The binder covered a surface where the exposed edge of a β-sheet lay beside a groove of mostly nonpolar helical side chains, bordered by arginines. That surface belonged to a bacterial HTH lysR-type domain-containing protein.

Target sequence: MEGLEIHCKVWLEREGKVVFGRGRLELLKGIQEYGSLAETARHLGMSYRAAWGRLKSSEDRLGLKLVEKVAGRGRGQRLNLTPLSQKLLQAFEELEQELTALLAARKARFDQHLDSLNNPIC

Starting minibinder, 67 residues: DGEMRFQFSRERDEDGRDRYTISAGDFRLIIEVVSDDDDDDEEIAIMIRSPIVSFLYFIIILEKKQQ

Predicted complex (target, then binder):
């Protein structure tokens, strides 16, 4: 029998509005990788306008700048993560990993206990 | 930066989804857990508090440092 799969979703709110979560984490990771909000939006299957709106709403609700423009005169605007958003990205990923690991470890102990009750010889 | 106060709440729907909320100041962190076993929710609530509290503390410090 397949054991239960624990699926968890974690996010941060401020005053009842989403500030940060997996979706916005993926935006920041894409900007870190591609240096471009437009390219990130394309890879995530969302419009540029939607990606911009989510990024700006996170900045407004956190009261922090998450991205900064790279100085230059080339075609298009390039973006970097601010040092603070790099720390936020890392901290949120670590939180997700820790929560997932805790829930998975608990599930494994519970399943082992049930198996003992159902199969006392095995 | 005195002692922060954390408030905990839990909501469960009939589909077996539990939503745990831990709040500090204007921020709250929510975790939704989908499980077929609703007898486990008190243990989950205890287990998740420490990492969430640490993250909320980090967020508040991060915000204050920017201000």
């Amino acid at each position: 029998m397949e054991g239960l799969e624990i699926h968890c979703k974690v996010w941060l709110e401020r005053e009842g509005k989403v500030v940060f979560g997996r979706g916005r984490l993926e935006l920041l990771k894409g900007i870190q990788e591609y240096g471009s909000l437009a390219e990130t939006a394309r890879h995530l299957g969302m419009s540029y306008r939607a990606a911009w709106g989510r990024l700006k709403s996170s900045e407004d609700r956190l009261g922090l700048k998450l991205v900064e423009k790279v100085a230059g005169r080339g075609r298009g605007q390039r973006l970097n993560l601010t040092p603070l958003s790099q720390k936020l990205l890392q901290a949120f990923e670590e939180l997700e990993q820790e929560l997932t690991a805790l829930l998975a470890a608990r599930k494994a102990r519970f399943d082992q206990h049930l198996d003992s009750l159902n199969n006392p010889i095995c | 930066d005195g002692e922060m106060r954390f408030q905990f709440s839990r909501e469960r729907d009939e589909d077996g989804r539990d939503r745990y909320t831990i709040s500090a100041g204007d921020f709250r962190l929510i975790i939704e857990v989908v499980s077929d076993d609703d007898d486990d929710d008190e243990e989950i609530a205890i287990m998740i508090r420490s990492p969430i509290v640490s993250f909320l503390y980090f967020i508040i410090i991060l915000e204050k440092k920017q201000q």

All structures here were predicted, and the binding outcomes came from scoring their interfaces, not from measurement. The binder's third strand paired with the target strand from H7 to E13, while its helix lay along the groove. Each mutant was a variant of the binder, built from and compared with the best design so far, called the reference.

The mutant carrying D26G and P51G was predicted to underperform the starting design by far. In a binder loop, D26 had formed a salt bridge with target R14 and a backbone hydrogen bond with E15. In the helix, P51 had rested against target E98, L99 and L102. The glycines, lacking side chains, only grazed the target, and either could have caused the loss.

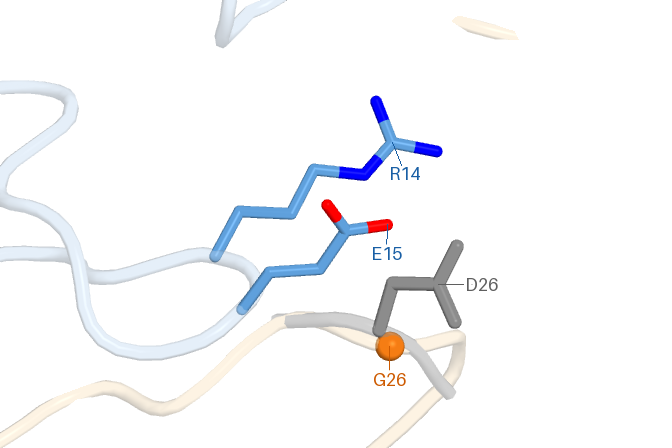
D26G beside target R14 and E15, with the old side chain in gray, the new in orange and target residues in blue. Each close-up shows one of several predicted models, with close polar atoms joined by dashes; the description keeps to bonds found in a majority of the models.

With E32N, F55I and I59F introduced, predicted affinity fell sharply. Binder E32 had lain against target W11, F55 against A91, F92 and L95, and I59 against L12. The mutant could not be placed reliably, so it was only a guess that moving the aromatic ring along the helix spoiled the fit.

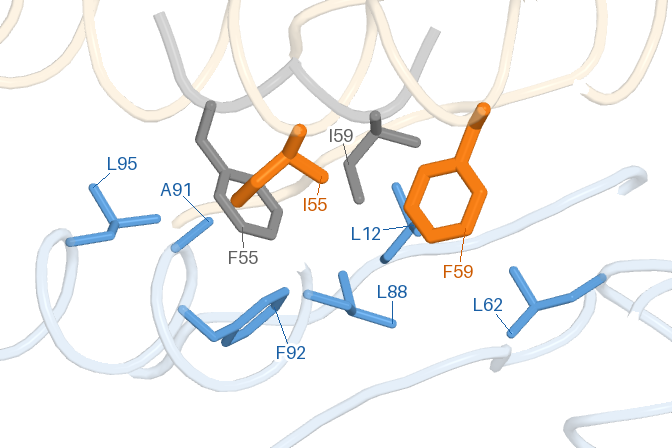
F55I and I59F among target L12, L62, L88, A91, F92 and L95.

For S35T with I44F, predicted binding improved. At the end of the binder strand, S35 had made no lasting contact, whereas threonine touched target I6 and hydrogen-bonded to the backbone of E5. In the helix, F44 kept isoleucine's contacts with target L103 and R106 and also reached L102. The extra methyl group and the broad ring plausibly both added buried surface, although binder D40 lost its salt bridge to target R106. This mutant became the reference.

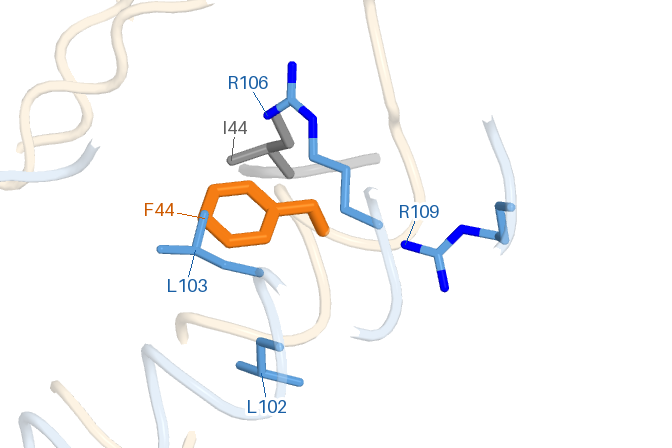
I44F beside target L102, L103, R106 and R109.

The F27M, E32A and L62V mutant was predicted to underperform the reference. Binder A32 and V62 kept their predecessors' partners. On the strand, however, M27 touched target R14 but no longer L12, and binder L29 lost target W11 and L12. A flexible methionine may have filled this nonpolar corner less well than a ring.

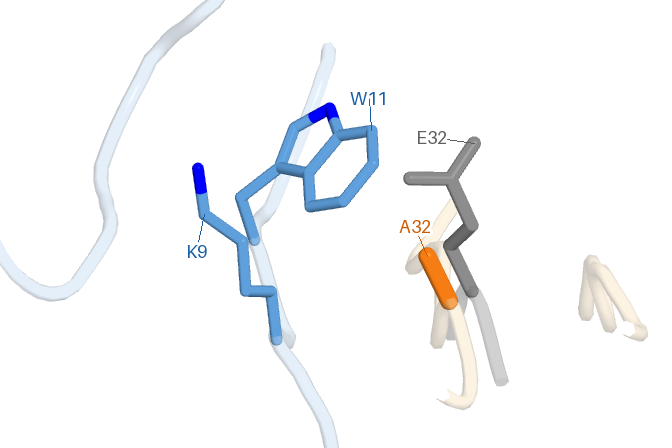
E32A beside target K9 and W11.

Once V33S, D36K and D41Q were introduced, predicted affinity dropped steeply. Binder position 33 hardly met the target either way. In the following loop, K36 lost aspartate's backbone hydrogen bond to target E5, and Q41 lost the contact with R106 and the salt bridge to R109. Making the loop less acidic probably suited those arginines poorly.

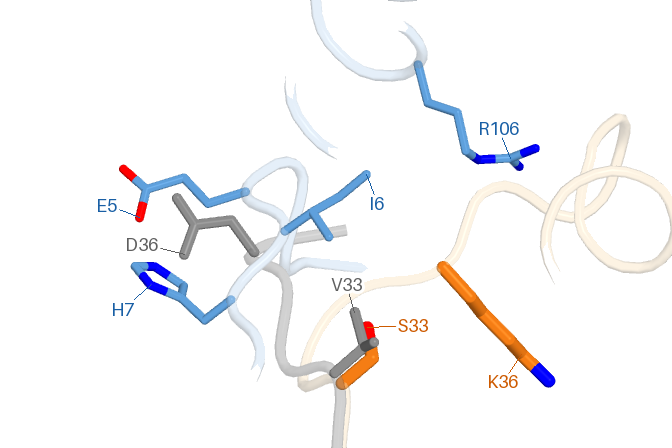
V33S and D36K near target E5, I6, H7 and R106.

The verdict on D36N, D37T and Q66N was an improvement in predicted binding. Binder N36 kept the backbone pairing with target E5, added hydrogen bonds to the backbone of G3 and E5, and touched L4. Unlike aspartate, asparagine can donate hydrogen bonds from its side chain, which may explain the gain. Binder T37 only brushed target F110, where aspartate had packed, and N66 stayed against L64 and L84 at the helix end. All three mutations were carried into the new reference.

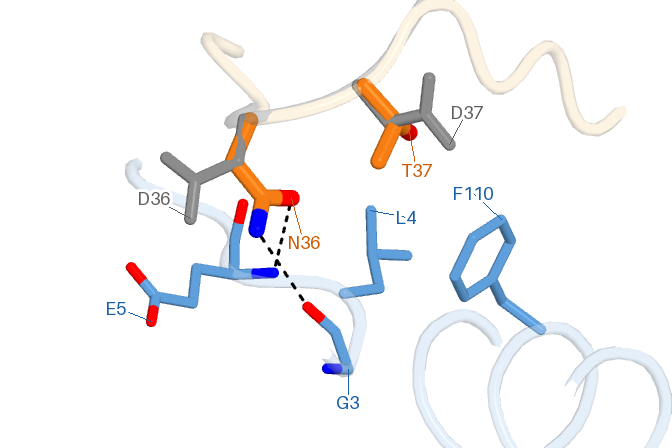
D36N and D37T near target G3, L4, E5 and F110.

A mutant with R28Y and D41S was predicted to fall far short of the reference. Binder R28 had paired with target E13 through its backbone, and D41 had bridged to R109. Serine could not supply that charge, but without a dependable model of the complex the cause stayed open.

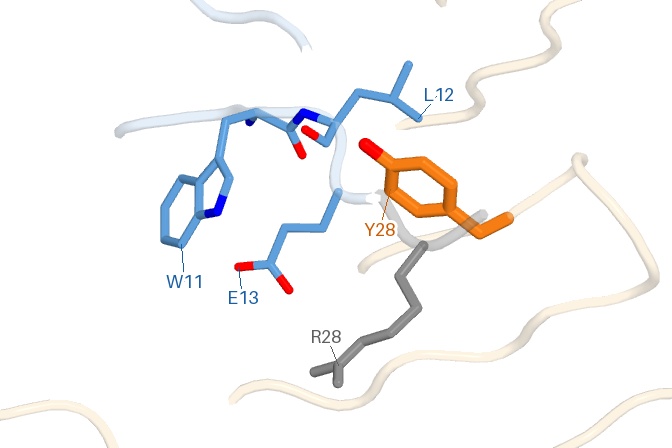
R28Y laid onto the earlier design's pose, near target W11, L12 and E13.

With M47Q and P51I in the helix, predicted affinity held about steady. Binder Q47 touched target L102 as methionine had. Proline had by now been contacting only target E98, and I51 also reached L95, L99 and L102, but binder I48 lost L99. The gain and loss may have cancelled, and the reference stayed.

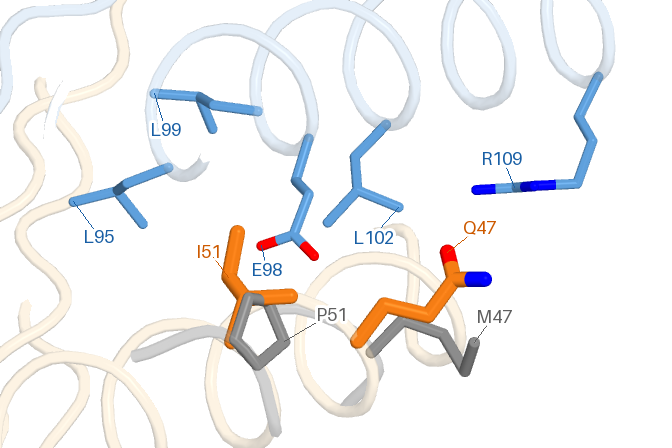
P51I and M47Q near target L95, E98, L99, L102 and R109.

For D39E with F44G, predicted binding worsened greatly. In the binder loop, D39 had touched target L4 and F110 and held R106 by a salt bridge and a hydrogen bond. Glutamate kept the charge but no lasting contact, suggesting that length mattered. Binder G44 also gave up the ring's packing on target L102, L103 and R106.

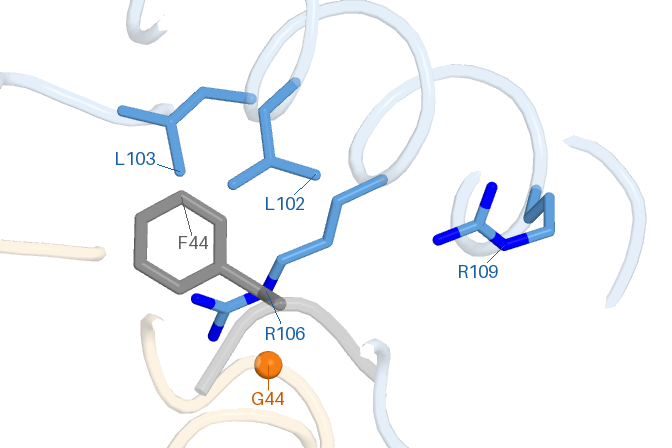
F44G beside target L102, L103, R106 and R109.

The D26G, R28T and K65L mutant was predicted to roughly match the reference, and was not kept. Binder G26 again lost its hold on target R14 and E15, while T28 preserved the backbone bond to E13. Position 65 had no stable contact as lysine or leucine, though nearby binder L62 gained target L88 and N66 bonded to the backbone of G63.

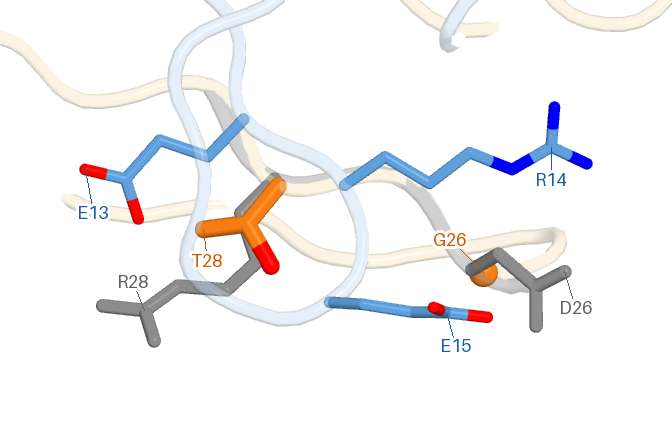
D26G and R28T beside target E13, R14 and E15.

With only D26G and R28T introduced, predicted affinity fell a long way, and no trustworthy pose emerged to show what became of the contacts with target E13, R14 and E15. This mutant differed from the previous one only in lacking K65L, so that leucine apparently compensated. Its own contacts did not explain how.

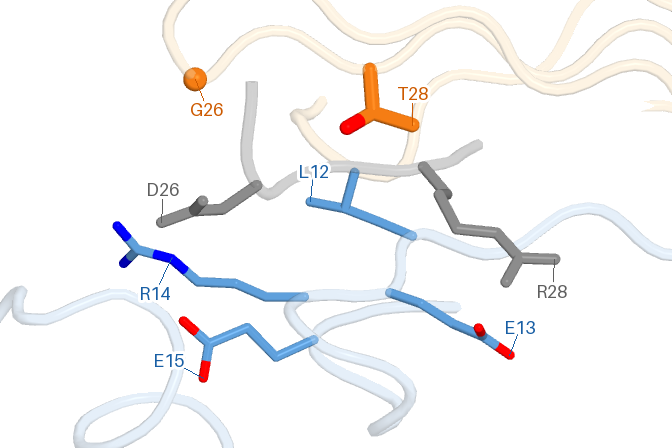
D26G and R28T laid onto the earlier design's pose, near target L12, E13, R14 and E15.

Predicted binding for E32D with F58V was much worse. Binder D32 still paired with target K9 and touched W11. In the helix, V58 kept target L88 and A91 but fell short of K87, which phenylalanine had reached. Farther away, binder D39 lost target R106 and F110, a shift that neither mutation directly explained.

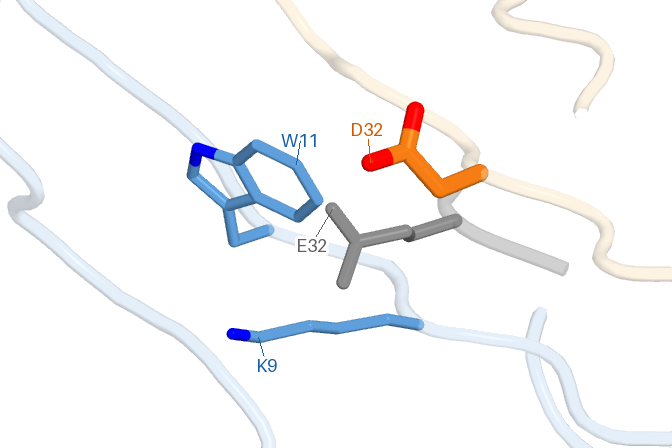
E32D beside target K9 and W11.

The mutant bearing R28N and E63D was predicted to perform about as well as the reference, which was retained. Binder N28 kept the backbone bond to target E13, a bond that needs no particular side chain. Near the helix end, D63 kept the salt bridge to target R14, so a shorter acid seemed adequate.

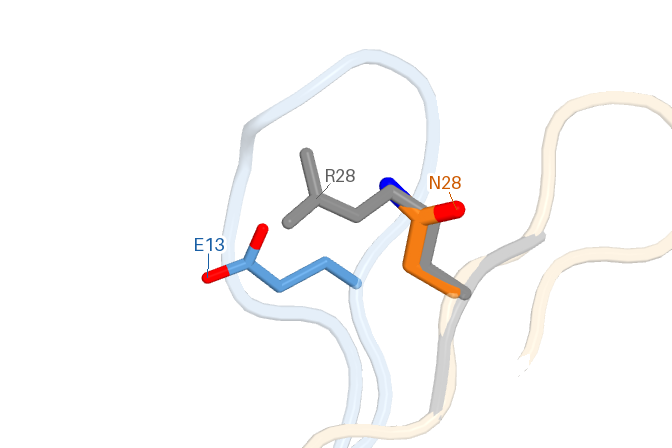
R28N beside target E13.

After I30T, F44Y and P51N were introduced, predicted affinity fell heavily. Binder T30 stayed on target W11 but lost E13, Y44 lost L103, and N51 merely skimmed E98 and the neighbouring leucines. Binder E43 also lost its salt bridge to target R109. Each mutation added a polar group, which is probably costly against such greasy surfaces.

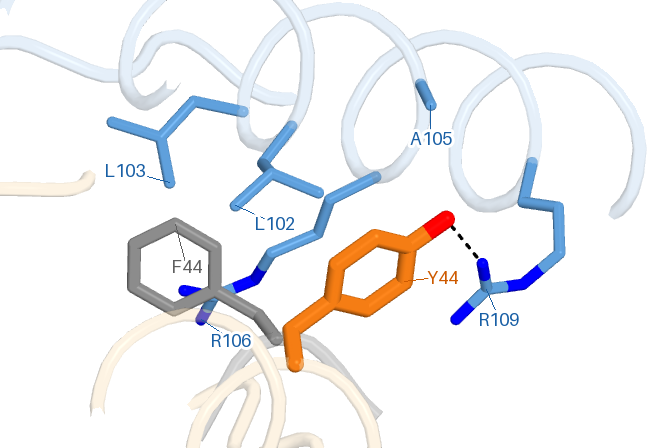
F44Y near target L102, L103, A105, R106 and R109.

For E32R with D41S, predicted binding was far poorer. Binder R32 kept the backbone pairing with target K9 but left W11, as did binder R19. Binder S41 lost target R106 and R109. Both mutations removed an acid near positive target side chains, so weaker electrostatic attraction was a reasonable inference.

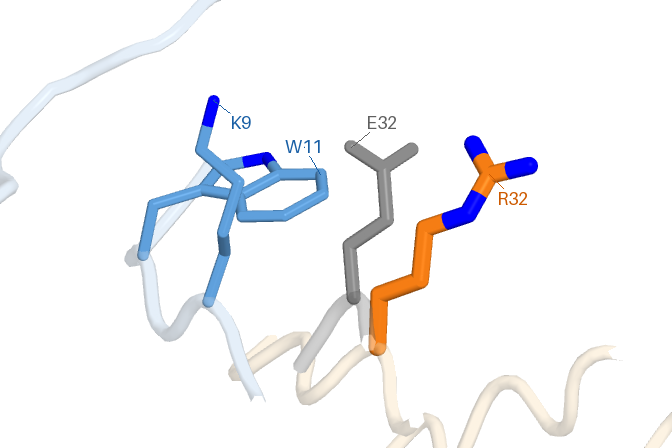
E32R beside target K9 and W11.

The F55P, I59R and E63Y mutant was predicted to trail the reference badly, and its placement was uncertain. Binder F55 had nestled among target L12, L88, A91, F92 and L95, with I59 on L12 and E63 bridging to R14. Proline can disrupt the middle of a helix, arginine is hard to bury, and tyrosine cannot replace an acid's charge, so any of them could have contributed.

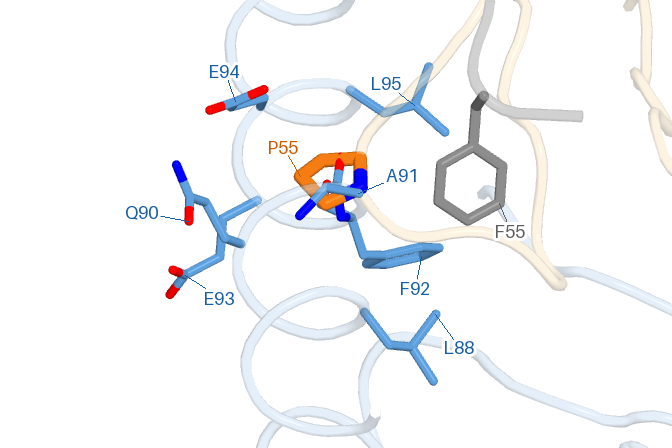
F55P laid onto the earlier design's pose, near target L88, Q90, A91, F92, E93, E94 and L95.

With F27S, E32R and F58Y introduced, predicted affinity plunged, again without a credible pose. Binder F27 had covered target L12, R14 and L62, E32 had touched W11, and F58 had met K87, L88 and A91. Making both phenylalanine sites more polar while placing a positive charge near target K9 may have been too much.

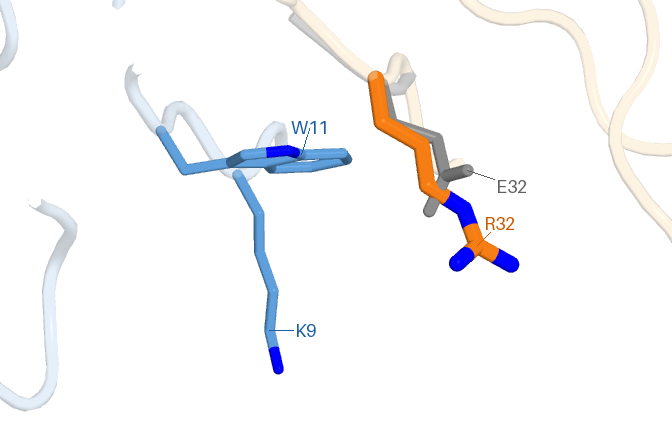
E32R beside target K9 and W11.

The verdict on F27E, L29I and P51R was a large loss of predicted binding. Binder E27 formed a salt bridge to target R14, and R51 formed one to E98. Yet E27 abandoned target L12 and L62, I29 lost V10, W11 and L95, and binder D26 lost R14. The new charge pairs apparently could not repay the lost nonpolar packing.

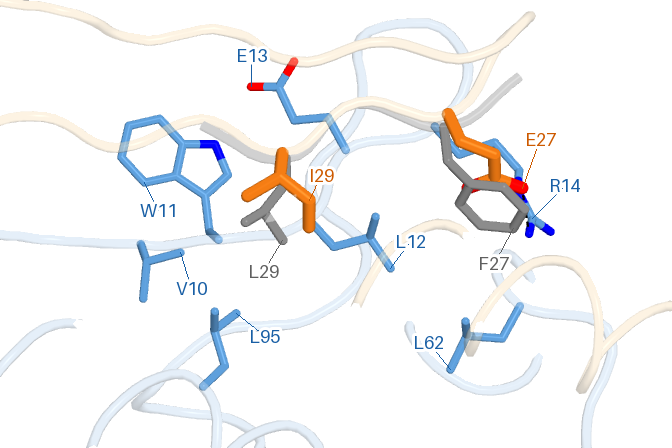
F27E and L29I among target V10, W11, L12, E13, R14, L62 and L95.

The best design therefore carried S35T, D36N, D37T, I44F and Q66N. It was predicted to bind far better than the starting design, and its interface was modelled with confidence.

Final sequence: DGEMRFQFSRERDEDGRDRYTISAGDFRLIIEVVTNTDDDDEEFAIMIRSPIVSFLYFIIILEKKNQ

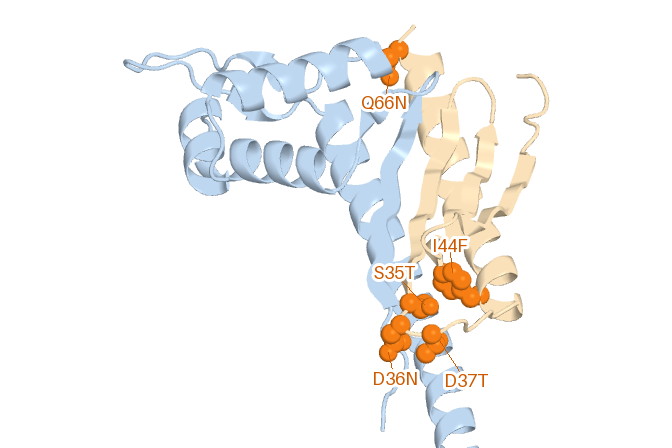
The whole final complex, with the target in pale blue, the binder in pale orange and side chains that differ from the start as orange spheres.

Because mutations were tested in groups, most lessons about single positions remained inferences. The predictions favored a binder strand paired with the target backbone from H7 to E13, extended toward target G3–I6 by threonine at 35 and asparagine at 36. They favored nonpolar side chains at binder positions 27, 29, 30 and 31 over target V10–L12 and the adjoining leucines. Along the helix, they favored phenylalanine at 44 against target L102 and L103, phenylalanines at 55 and 58 against the L88–L95 stretch, and isoleucine at 59 against L12. Around this core they favored acids: binder D39, D41 and E43 toward target R106 and R109, D26 and either acid at 63 toward R14, and glutamate at 32 near K9 and W11. There was some latitude for asparagine at binder 28, glutamine at 47 and isoleucine at 51. The predictions argued against shrinking the core side chains or making them polar, removing the acid at 41, and trading nonpolar packing for new salt bridges.